# Swapping side chains on a minibinder for a high-potential iron-sulfur protein

Our target is a high-potential iron-sulfur protein from Gammaproteobacteria: MHLSAAAVAGLVVVPSREAKSQDMPMLAESDPVAQSLKYTHDANAVDPASRANPAAEQNCSNCALIQGDEGATWRPCQIFPGKLVNNNGWCAVWAPKA

Our starting design is an 80-residue helical minibinder: GHHHEESEEAEALLEIFRIIIRMFIKMMKNPRKNRRRDIRIFKKLMKIFRELIKEHENEEIRELFEKFFRKVEKFFRRNN

Predicted structure:
Amino acid sequence: MHLSAAAVAGLVVVPSREAKSQDMPMLAESDPVAQSLKYTHDANAVDPASRANPAAEQNCSNCALIQGDEGATWRPCQIFPGKLVNNNGWCAVWAPKA
Amino acid sequence: GHHHEESEEAEALLEIFRIIIRMFIKMMKNPRKNRRRDIRIFKKLMKIFRELIKEHENEEIRELFEKFFRKVEKFFRRNN
């Protein structure tokens, strides 16, 4: 593969990223849908009395609805289309993968 | 004087309702792929939504949801 050297003036070489989730906005805790479903970025901030299980054991990383790369901090979620949730977050729809 | 906006609560309820409808449509398209887990999640979301409607006292959305709920009941009866 041969690149033309004559066209390098003004050329910007930007590494290509193959990531659909990187183009989506992060879900804000202030988002009315997030508030309605009690979404938070940090599962440890959830009052244990308001759930069946301790917050430390439930978060987006182990939720049946989570999508995207397990290594990413911000990941898509089935119930927040077009938005990224924090991997360590939580919401009231949380369900175990098993 | 104040300008009245549409209730942010009503808009959020409608968005959540659309999410529920999308999940249900996905389940209808592939009924043989509906795992017990997926059904449980959907029912949990339906329960949460019913509580949200009650808290915000939105009768218009409540009527729409009850019509939808009857379709959901018929679907699960057919695919038992």

Let's look at the site, calling target residues "target" and leaving binder residues unmarked. Helix 1 of the binder lies against target Pro32, Val33 and Leu37, in a helix, and target Ile79 and Pro81, in a loop. Helix 2 meets target Ser36 and loops carrying target Ala64, Leu65, Ala92 to Ala95, and Lys97.

None of these binders has been made or assayed, so every structure and binding effect here is a prediction. We compare each mutant with the incumbent, the best design so far.

## p.Lys26Arg and p.Asp38Leu

Together, these swaps give a large predicted loss. On helix 1, Arg26 finds a hydrogen bond to target Gln78, while position 38 on helix 2 has no steady contact before or after. Elsewhere, Leu45 and Ile48 pick up packing, but Arg37 loses its hydrogen bond to the target Lys97 backbone, Ile16 leaves target Leu37, and Ile48 leaves target Val93. Those departures may outweigh the additions.

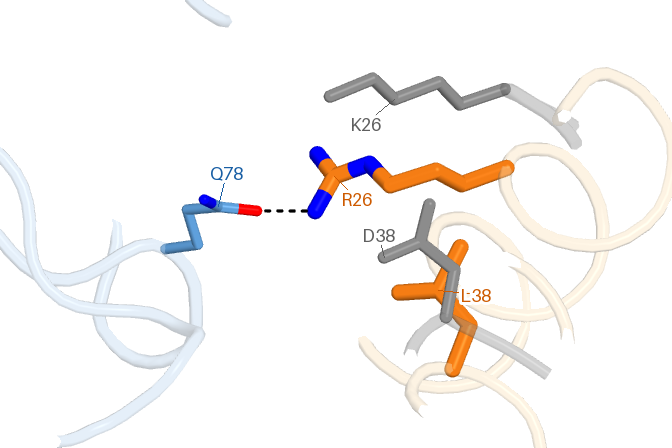
Here are p.Lys26Arg and p.Asp38Leu with target Gln78, with old side chains gray, new ones orange and target residues blue. These views use one predicted model apiece and draw its polar contacts as dashes; the text counts only contacts that most of the models share.

## p.Arg37Tyr and p.Lys44Glu

The predicted loss from this helix 2 pair is large. Both original residues hydrogen-bond to target backbone, Arg37 at target Lys97 and Lys44 at target Trp94. Tyr37 only packs, against target Lys97 and Ala98, Glu44 makes no steady contact, and the binder shifts. Glutamate cannot donate a hydrogen bond as lysine does, which plausibly contributes.

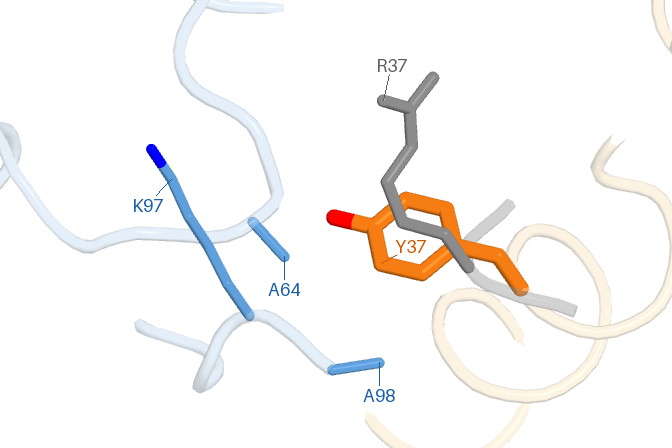
We see p.Arg37Tyr with target Ala64, Lys97 and Ala98, the old binder laid onto the new pose.

## p.Glu15Ala and p.Ile19Leu

These helix 1 swaps bring a predicted loss. Ala15 scarcely reaches target Val33, where glutamate packs, and Leu19 keeps target Ile79 but lets go of target Pro81. Ile16 also comes off target Val33 and Leu37. Despite new contacts elsewhere, thinner coverage of this nonpolar surface may be the cost.

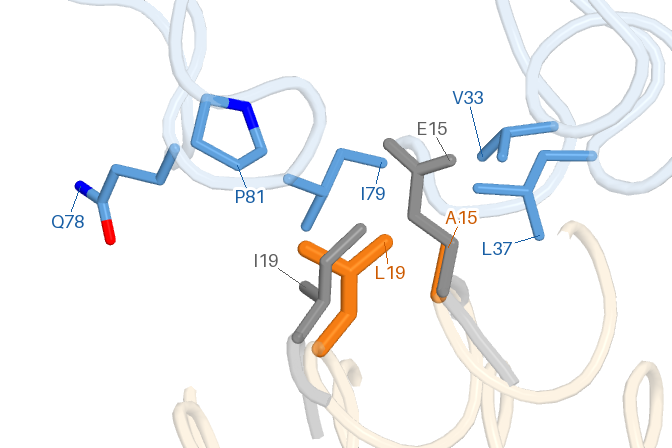
This view shows p.Ile19Leu and p.Glu15Ala with target Val33, Leu37, Gln78, Ile79 and Pro81.

## p.Glu15Leu and p.Leu52Phe

Here we get a large predicted loss. Leu15 still packs against target Val33, but on helix 2, Phe52 gives up leucine's contact with target Ser36. The binder moves, Ile16 loses its packing, and Arg37 its hydrogen bond. Greater hydrophobicity alone does not seem to secure a fit.

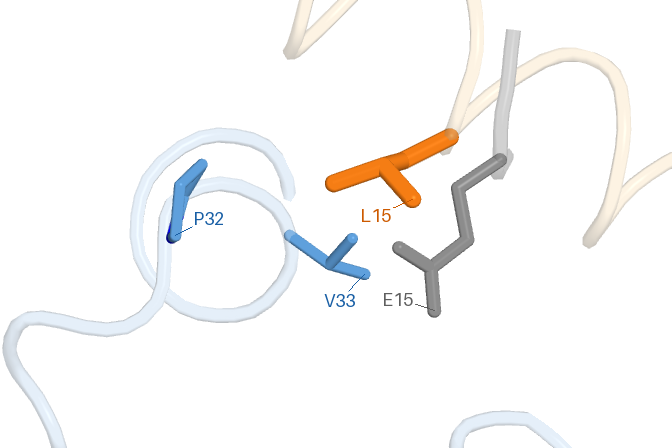
The swap p.Glu15Leu appears with target Pro32 and Val33.

## p.Arg37Met and p.Ile48Met

Two methionines on helix 2 produce a large predicted loss. Met37 keeps none of arginine's contacts, Met48 holds target Ala92 but not target Val93, and the pose changes. A flexible chain may fill that spot less well than branched isoleucine, though we cannot separate the swaps.

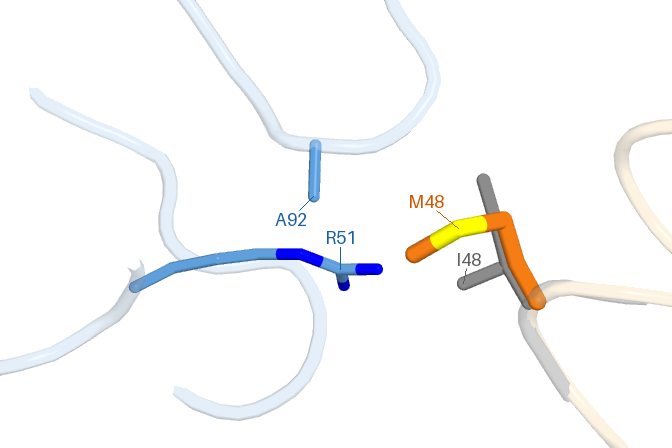
Here is p.Ile48Met with target Arg51 and Ala92, the old binder laid onto the new pose.

## p.Glu8Ile, p.Arg32Lys and p.Phe65Tyr

This mutant is predicted to bind about as well as the incumbent. Position 8, on helix 1, only grazes target Pro32 either way, and the other two stay clear of the target. The binder shifts, dropping Arg37's hydrogen bond and Ile16's contact with target Leu37, so neither looks indispensable.

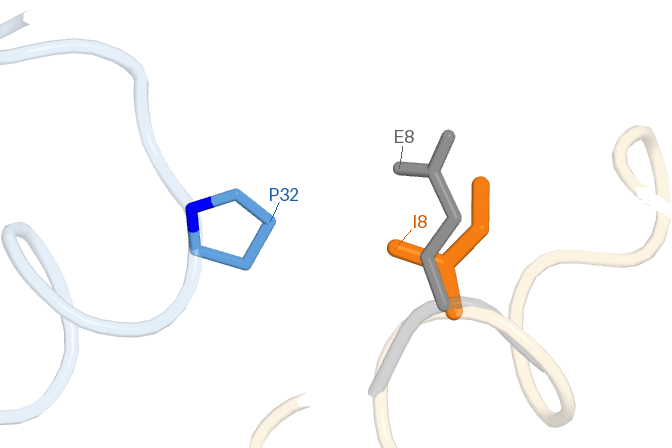
We see p.Glu8Ile with target Pro32, the old binder laid onto the new pose.

## p.Ile41Pro and p.Leu45Tyr

A large predicted loss follows, with no reliable binding arrangement. In the incumbent, Ile41 packs against target Leu65 and Ala95, and Leu45 against target Val93. Proline may distort helix 2, and tyrosine may crowd its binding face.

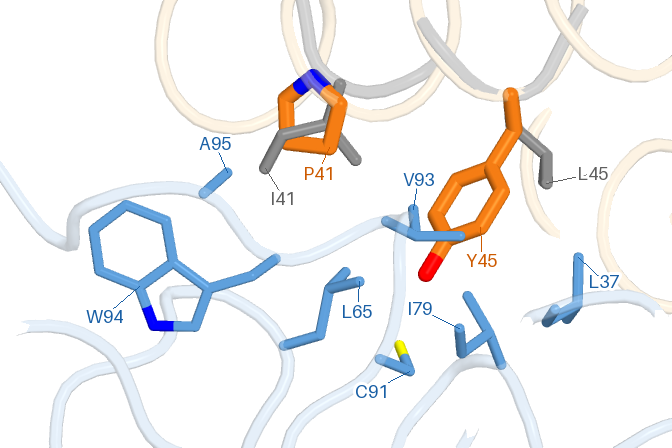
Laid onto the earlier pose, p.Leu45Tyr and p.Ile41Pro appear with target Leu37, Leu65, Ile79, Cys91, Val93, Trp94 and Ala95.

## p.Ile19Asp and p.Leu45Ile

The result is a large predicted loss, and we cannot place the binder with confidence. Aspartate puts a charge where Ile19 meets nonpolar target Ile79 and Pro81, which is probably costly. Ile45 stays hydrophobic but branches nearer the backbone, and may fit target Val93 differently.

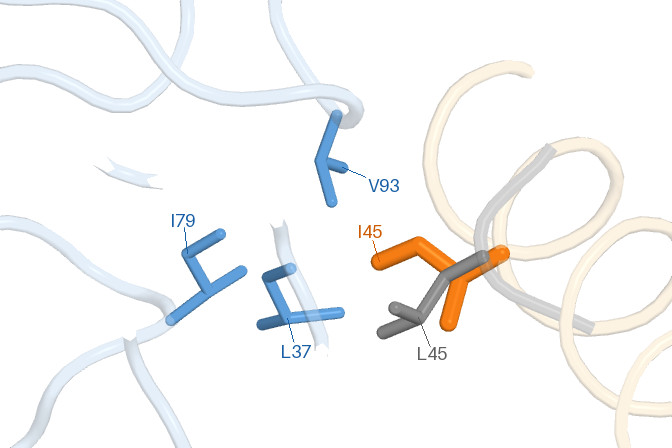
This is p.Leu45Ile, laid onto the earlier pose, with target Leu37, Ile79 and Val93.

## p.Met28Gln, p.Arg40Val and p.Ile41Ala

These swaps yield a predicted gain, and all three carry forward into a new incumbent. Positions 28 and 40 make no steady contact before or after. Ala41 keeps target Leu65 and releases target Ala95. Met23 now packs against target Ile79 and Lys44 against target Trp94, while Arg37's hydrogen bond goes. A small, helix-friendly residue at 41 may let the binder settle closer, but no swap can claim the credit alone.

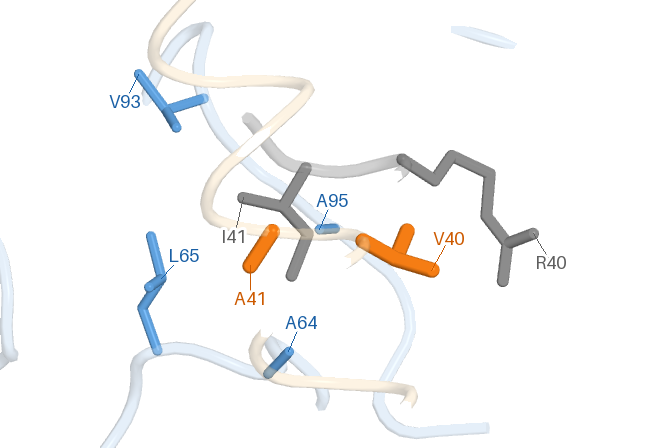
Here are p.Ile41Ala and p.Arg40Val with target Ala64, Leu65, Val93 and Ala95.

## p.Asp38Leu and p.Ile61Leu

We get a predicted gain, and this mutant becomes the incumbent. Asp38 brushes target Ala64 and Gln78, whereas Leu38 brushes target Leu65 and Gln78. Position 61, on helix 3, stays off the target. Val40 gains target Ala95 and Leu45 gains target Leu37, though Arg37, Lys44 and Ile48 each shed some packing. Removing a charge near this nonpolar surface may help, but p.Asp38Leu also appears in our first mutant's loss, so its company seems to matter.

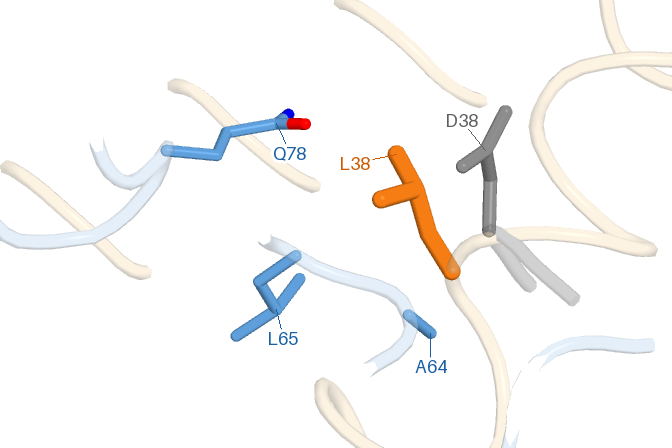
The swap p.Asp38Leu is shown with target Ala64, Leu65 and Gln78.

## p.Glu8Ile and p.Lys26Arg

For this helix 1 pair, the predicted loss is large. Glu8 packs against target Pro32 in the incumbent, while Ile8 merely skims target Ser36. Arg26 turns a faint contact with target Gln78 into a hydrogen bond, which again fails to rescue the mutant. The missing packing may contribute, though Ile8 is tolerated in an earlier mutant, where that contact is faint to begin with.

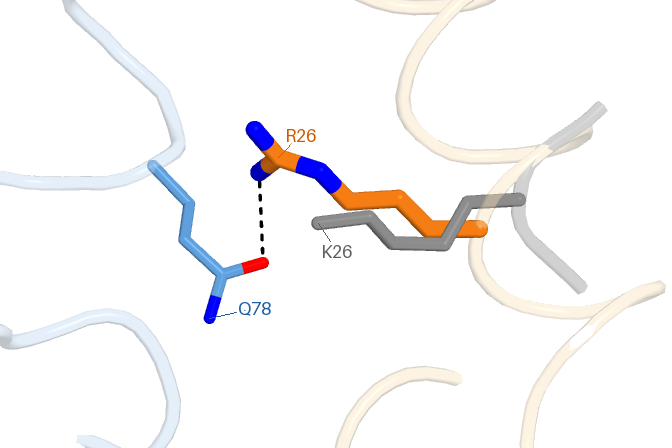
We see p.Lys26Arg with target Gln78.

## p.Lys26Arg, p.Met27Ile and p.Asn34Arg

The three combine for a predicted loss. Arg26, like lysine, only grazes target Gln78, and positions 27 and 34 have no steady target contact either way. The contacts leave this result unexplained.

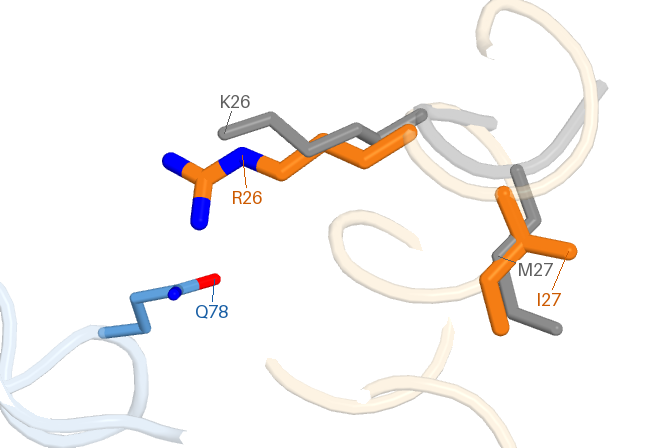
This view has p.Lys26Arg and p.Met27Ile with target Gln78.

## p.Asn34Arg and p.Leu52Asp

A predicted loss comes from this helix 2 pair. Position 34 stays off the target, and Asp52 skims target Ser36 just as Leu52 now does. Aspartate is a poor helix former, so the cost could lie within the binder, but the contacts cannot tell us.

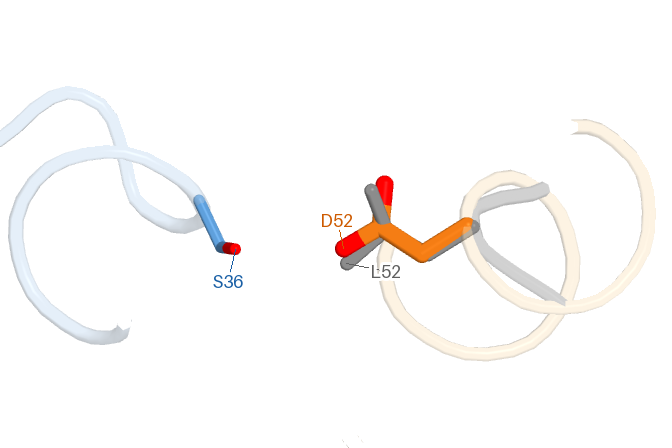
Here is p.Leu52Asp with target Ser36, the old binder laid onto the new pose.

## p.Glu9Lys and p.Glu73Ile

Predicted binding is essentially unchanged, and we keep the incumbent. Neither position 9 on helix 1 nor position 73 on helix 3 steadily touches the target, which may be why reversing one charge and removing another matters so little.

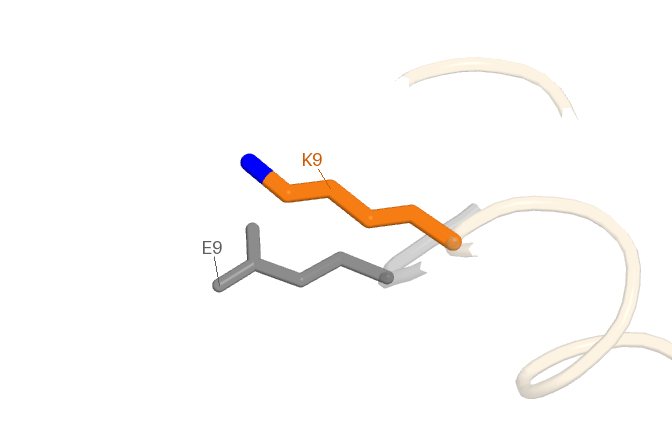
The swap p.Glu9Lys is shown, with no target residue near enough to draw.

## p.Met23Tyr and p.Arg36Phe

Adding these aromatics causes a large predicted loss. On helix 1, Tyr23 packs against target Leu65 and Ile79, which Met23 now only brushes. Phe36, like arginine, grazes target Ala98, and Arg37 regains packing against target Lys97. The contacts don't account for the loss, and they remind us that more touching need not mean a better fit.

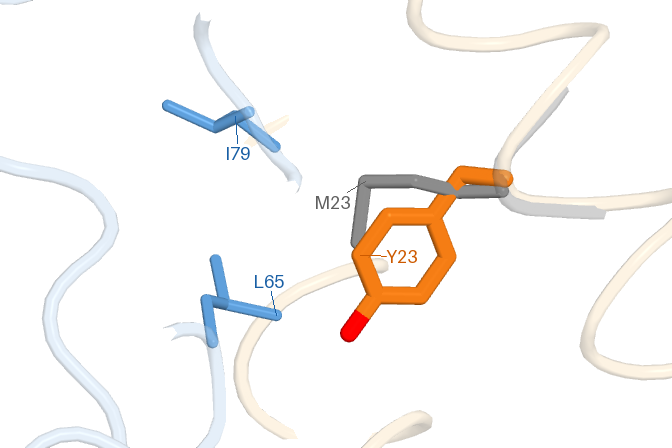
We see p.Met23Tyr with target Leu65 and Ile79, the old binder laid onto the new pose.

## p.Lys26Arg, p.Phe49Leu and p.Leu52Asp

This mutant shows a predicted loss. Arg26 packs against target Gln78, position 49 stays off the target, and Asp52 still skims target Ser36. Ile48, however, loses target Ala92. Perhaps changing its neighbors unsettles that end of helix 2.

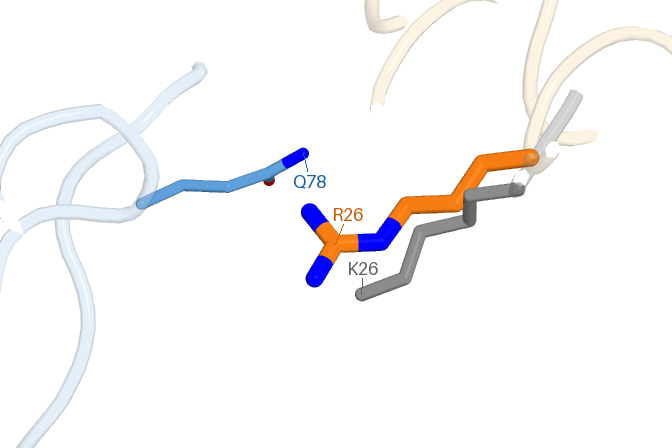
This is p.Lys26Arg with target Gln78.

## p.Lys26Tyr and p.Leu45Tyr

With two tyrosines, the predicted loss is large and no dependable pose emerges. Lys26 only brushes target Gln78, but Leu45 packs against both target Leu37 and Val93. Crowding there is the likelier cause, especially as the earlier Tyr45 mutant fares the same way.

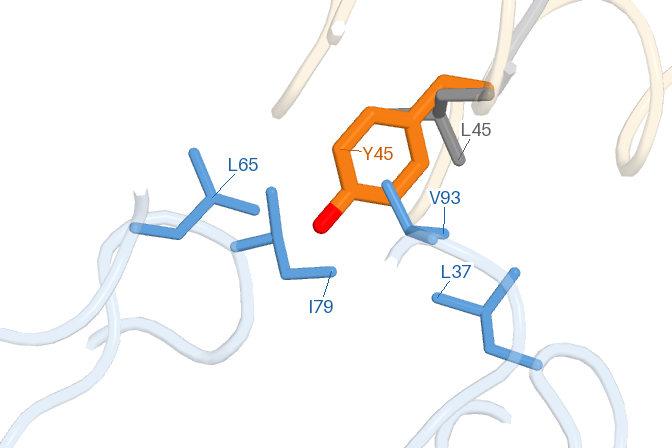
Laid onto the earlier pose, p.Leu45Tyr appears with target Leu37, Leu65, Ile79 and Val93.

## p.Glu8Gln and p.Lys44Phe

These swaps lead to a large predicted loss, leaving the binder's placement uncertain. Gln8 is close in shape to the glutamate that packs against target Pro32. Phe44 is the bigger departure, since lysine both lies along target Val93 and hydrogen-bonds to the target Trp94 backbone. Like glutamate earlier, phenylalanine lacks a side-chain donor, which may explain both results.

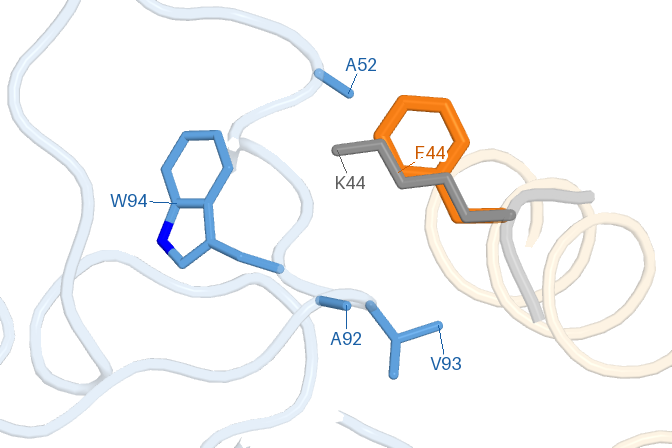
Here is p.Lys44Phe with target Ala52, Ala92, Val93 and Trp94.

## p.Arg37Lys and p.Leu45Glu

The prediction is a large loss, without a trustworthy pose. Arg37 by now only grazes target Ala64 and Gln78, and lysine preserves its charge. Suspicion falls on Glu45, which would bring a carboxylate against nonpolar target Leu37 and Val93.

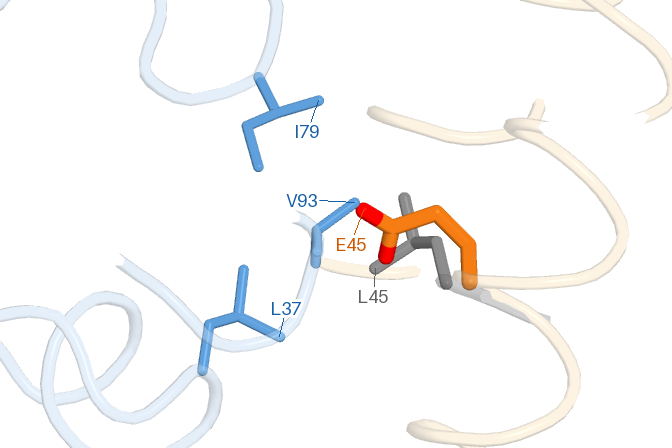
We see p.Leu45Glu, laid onto the earlier pose, with target Leu37, Ile79 and Val93.

## The final design

Our best design carries p.Met28Gln, p.Asp38Leu, p.Arg40Val, p.Ile41Ala and p.Ile61Leu. It shows a large predicted gain over the start, and its interface is modelled with confidence.

Its sequence is: GHHHEESEEAEALLEIFRIIIRMFIKMQKNPRKNRRRLIVAFKKLMKIFRELIKEHENEELRELFEKFFRKVEKFFRRNN

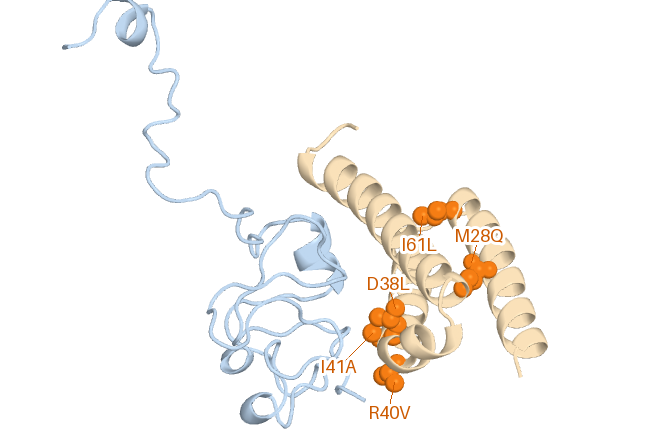
The whole final complex has the target pale blue, the binder pale orange, and side chains that differ from the start as orange spheres.

## What this target wants

The predictions favor a mostly nonpolar face built from two helices. On helix 1, Glu8 and Ala12 cover target Pro32, Glu15 and Ile16 cover target Val33, and Ile19 spans target Ile79 and Pro81. They favor keeping side-chain length at 15 and branched hydrophobic residues at 16 and 19.

On helix 2, they favor compact residues at 40 and 41, with valine against target Ala95 and alanine against target Leu65. Leu45 packs against target Leu37 and Val93, and Ile48 against target Ala92. Position 44 appears to need lysine's combination of a long chain along target Val93 and a donor for the target Trp94 backbone.

They disfavor a negative charge at 19, proline at 41, and replacing Lys44 or Leu45, where even isoleucine comes with a predicted loss. So does every mutant with Arg26 or a replacement for Leu52. Because the swaps always come in groups, these preferences remain inferences, but together they favor preserving the fit of the nonpolar face over adding bulk or a hydrogen bond at its edge.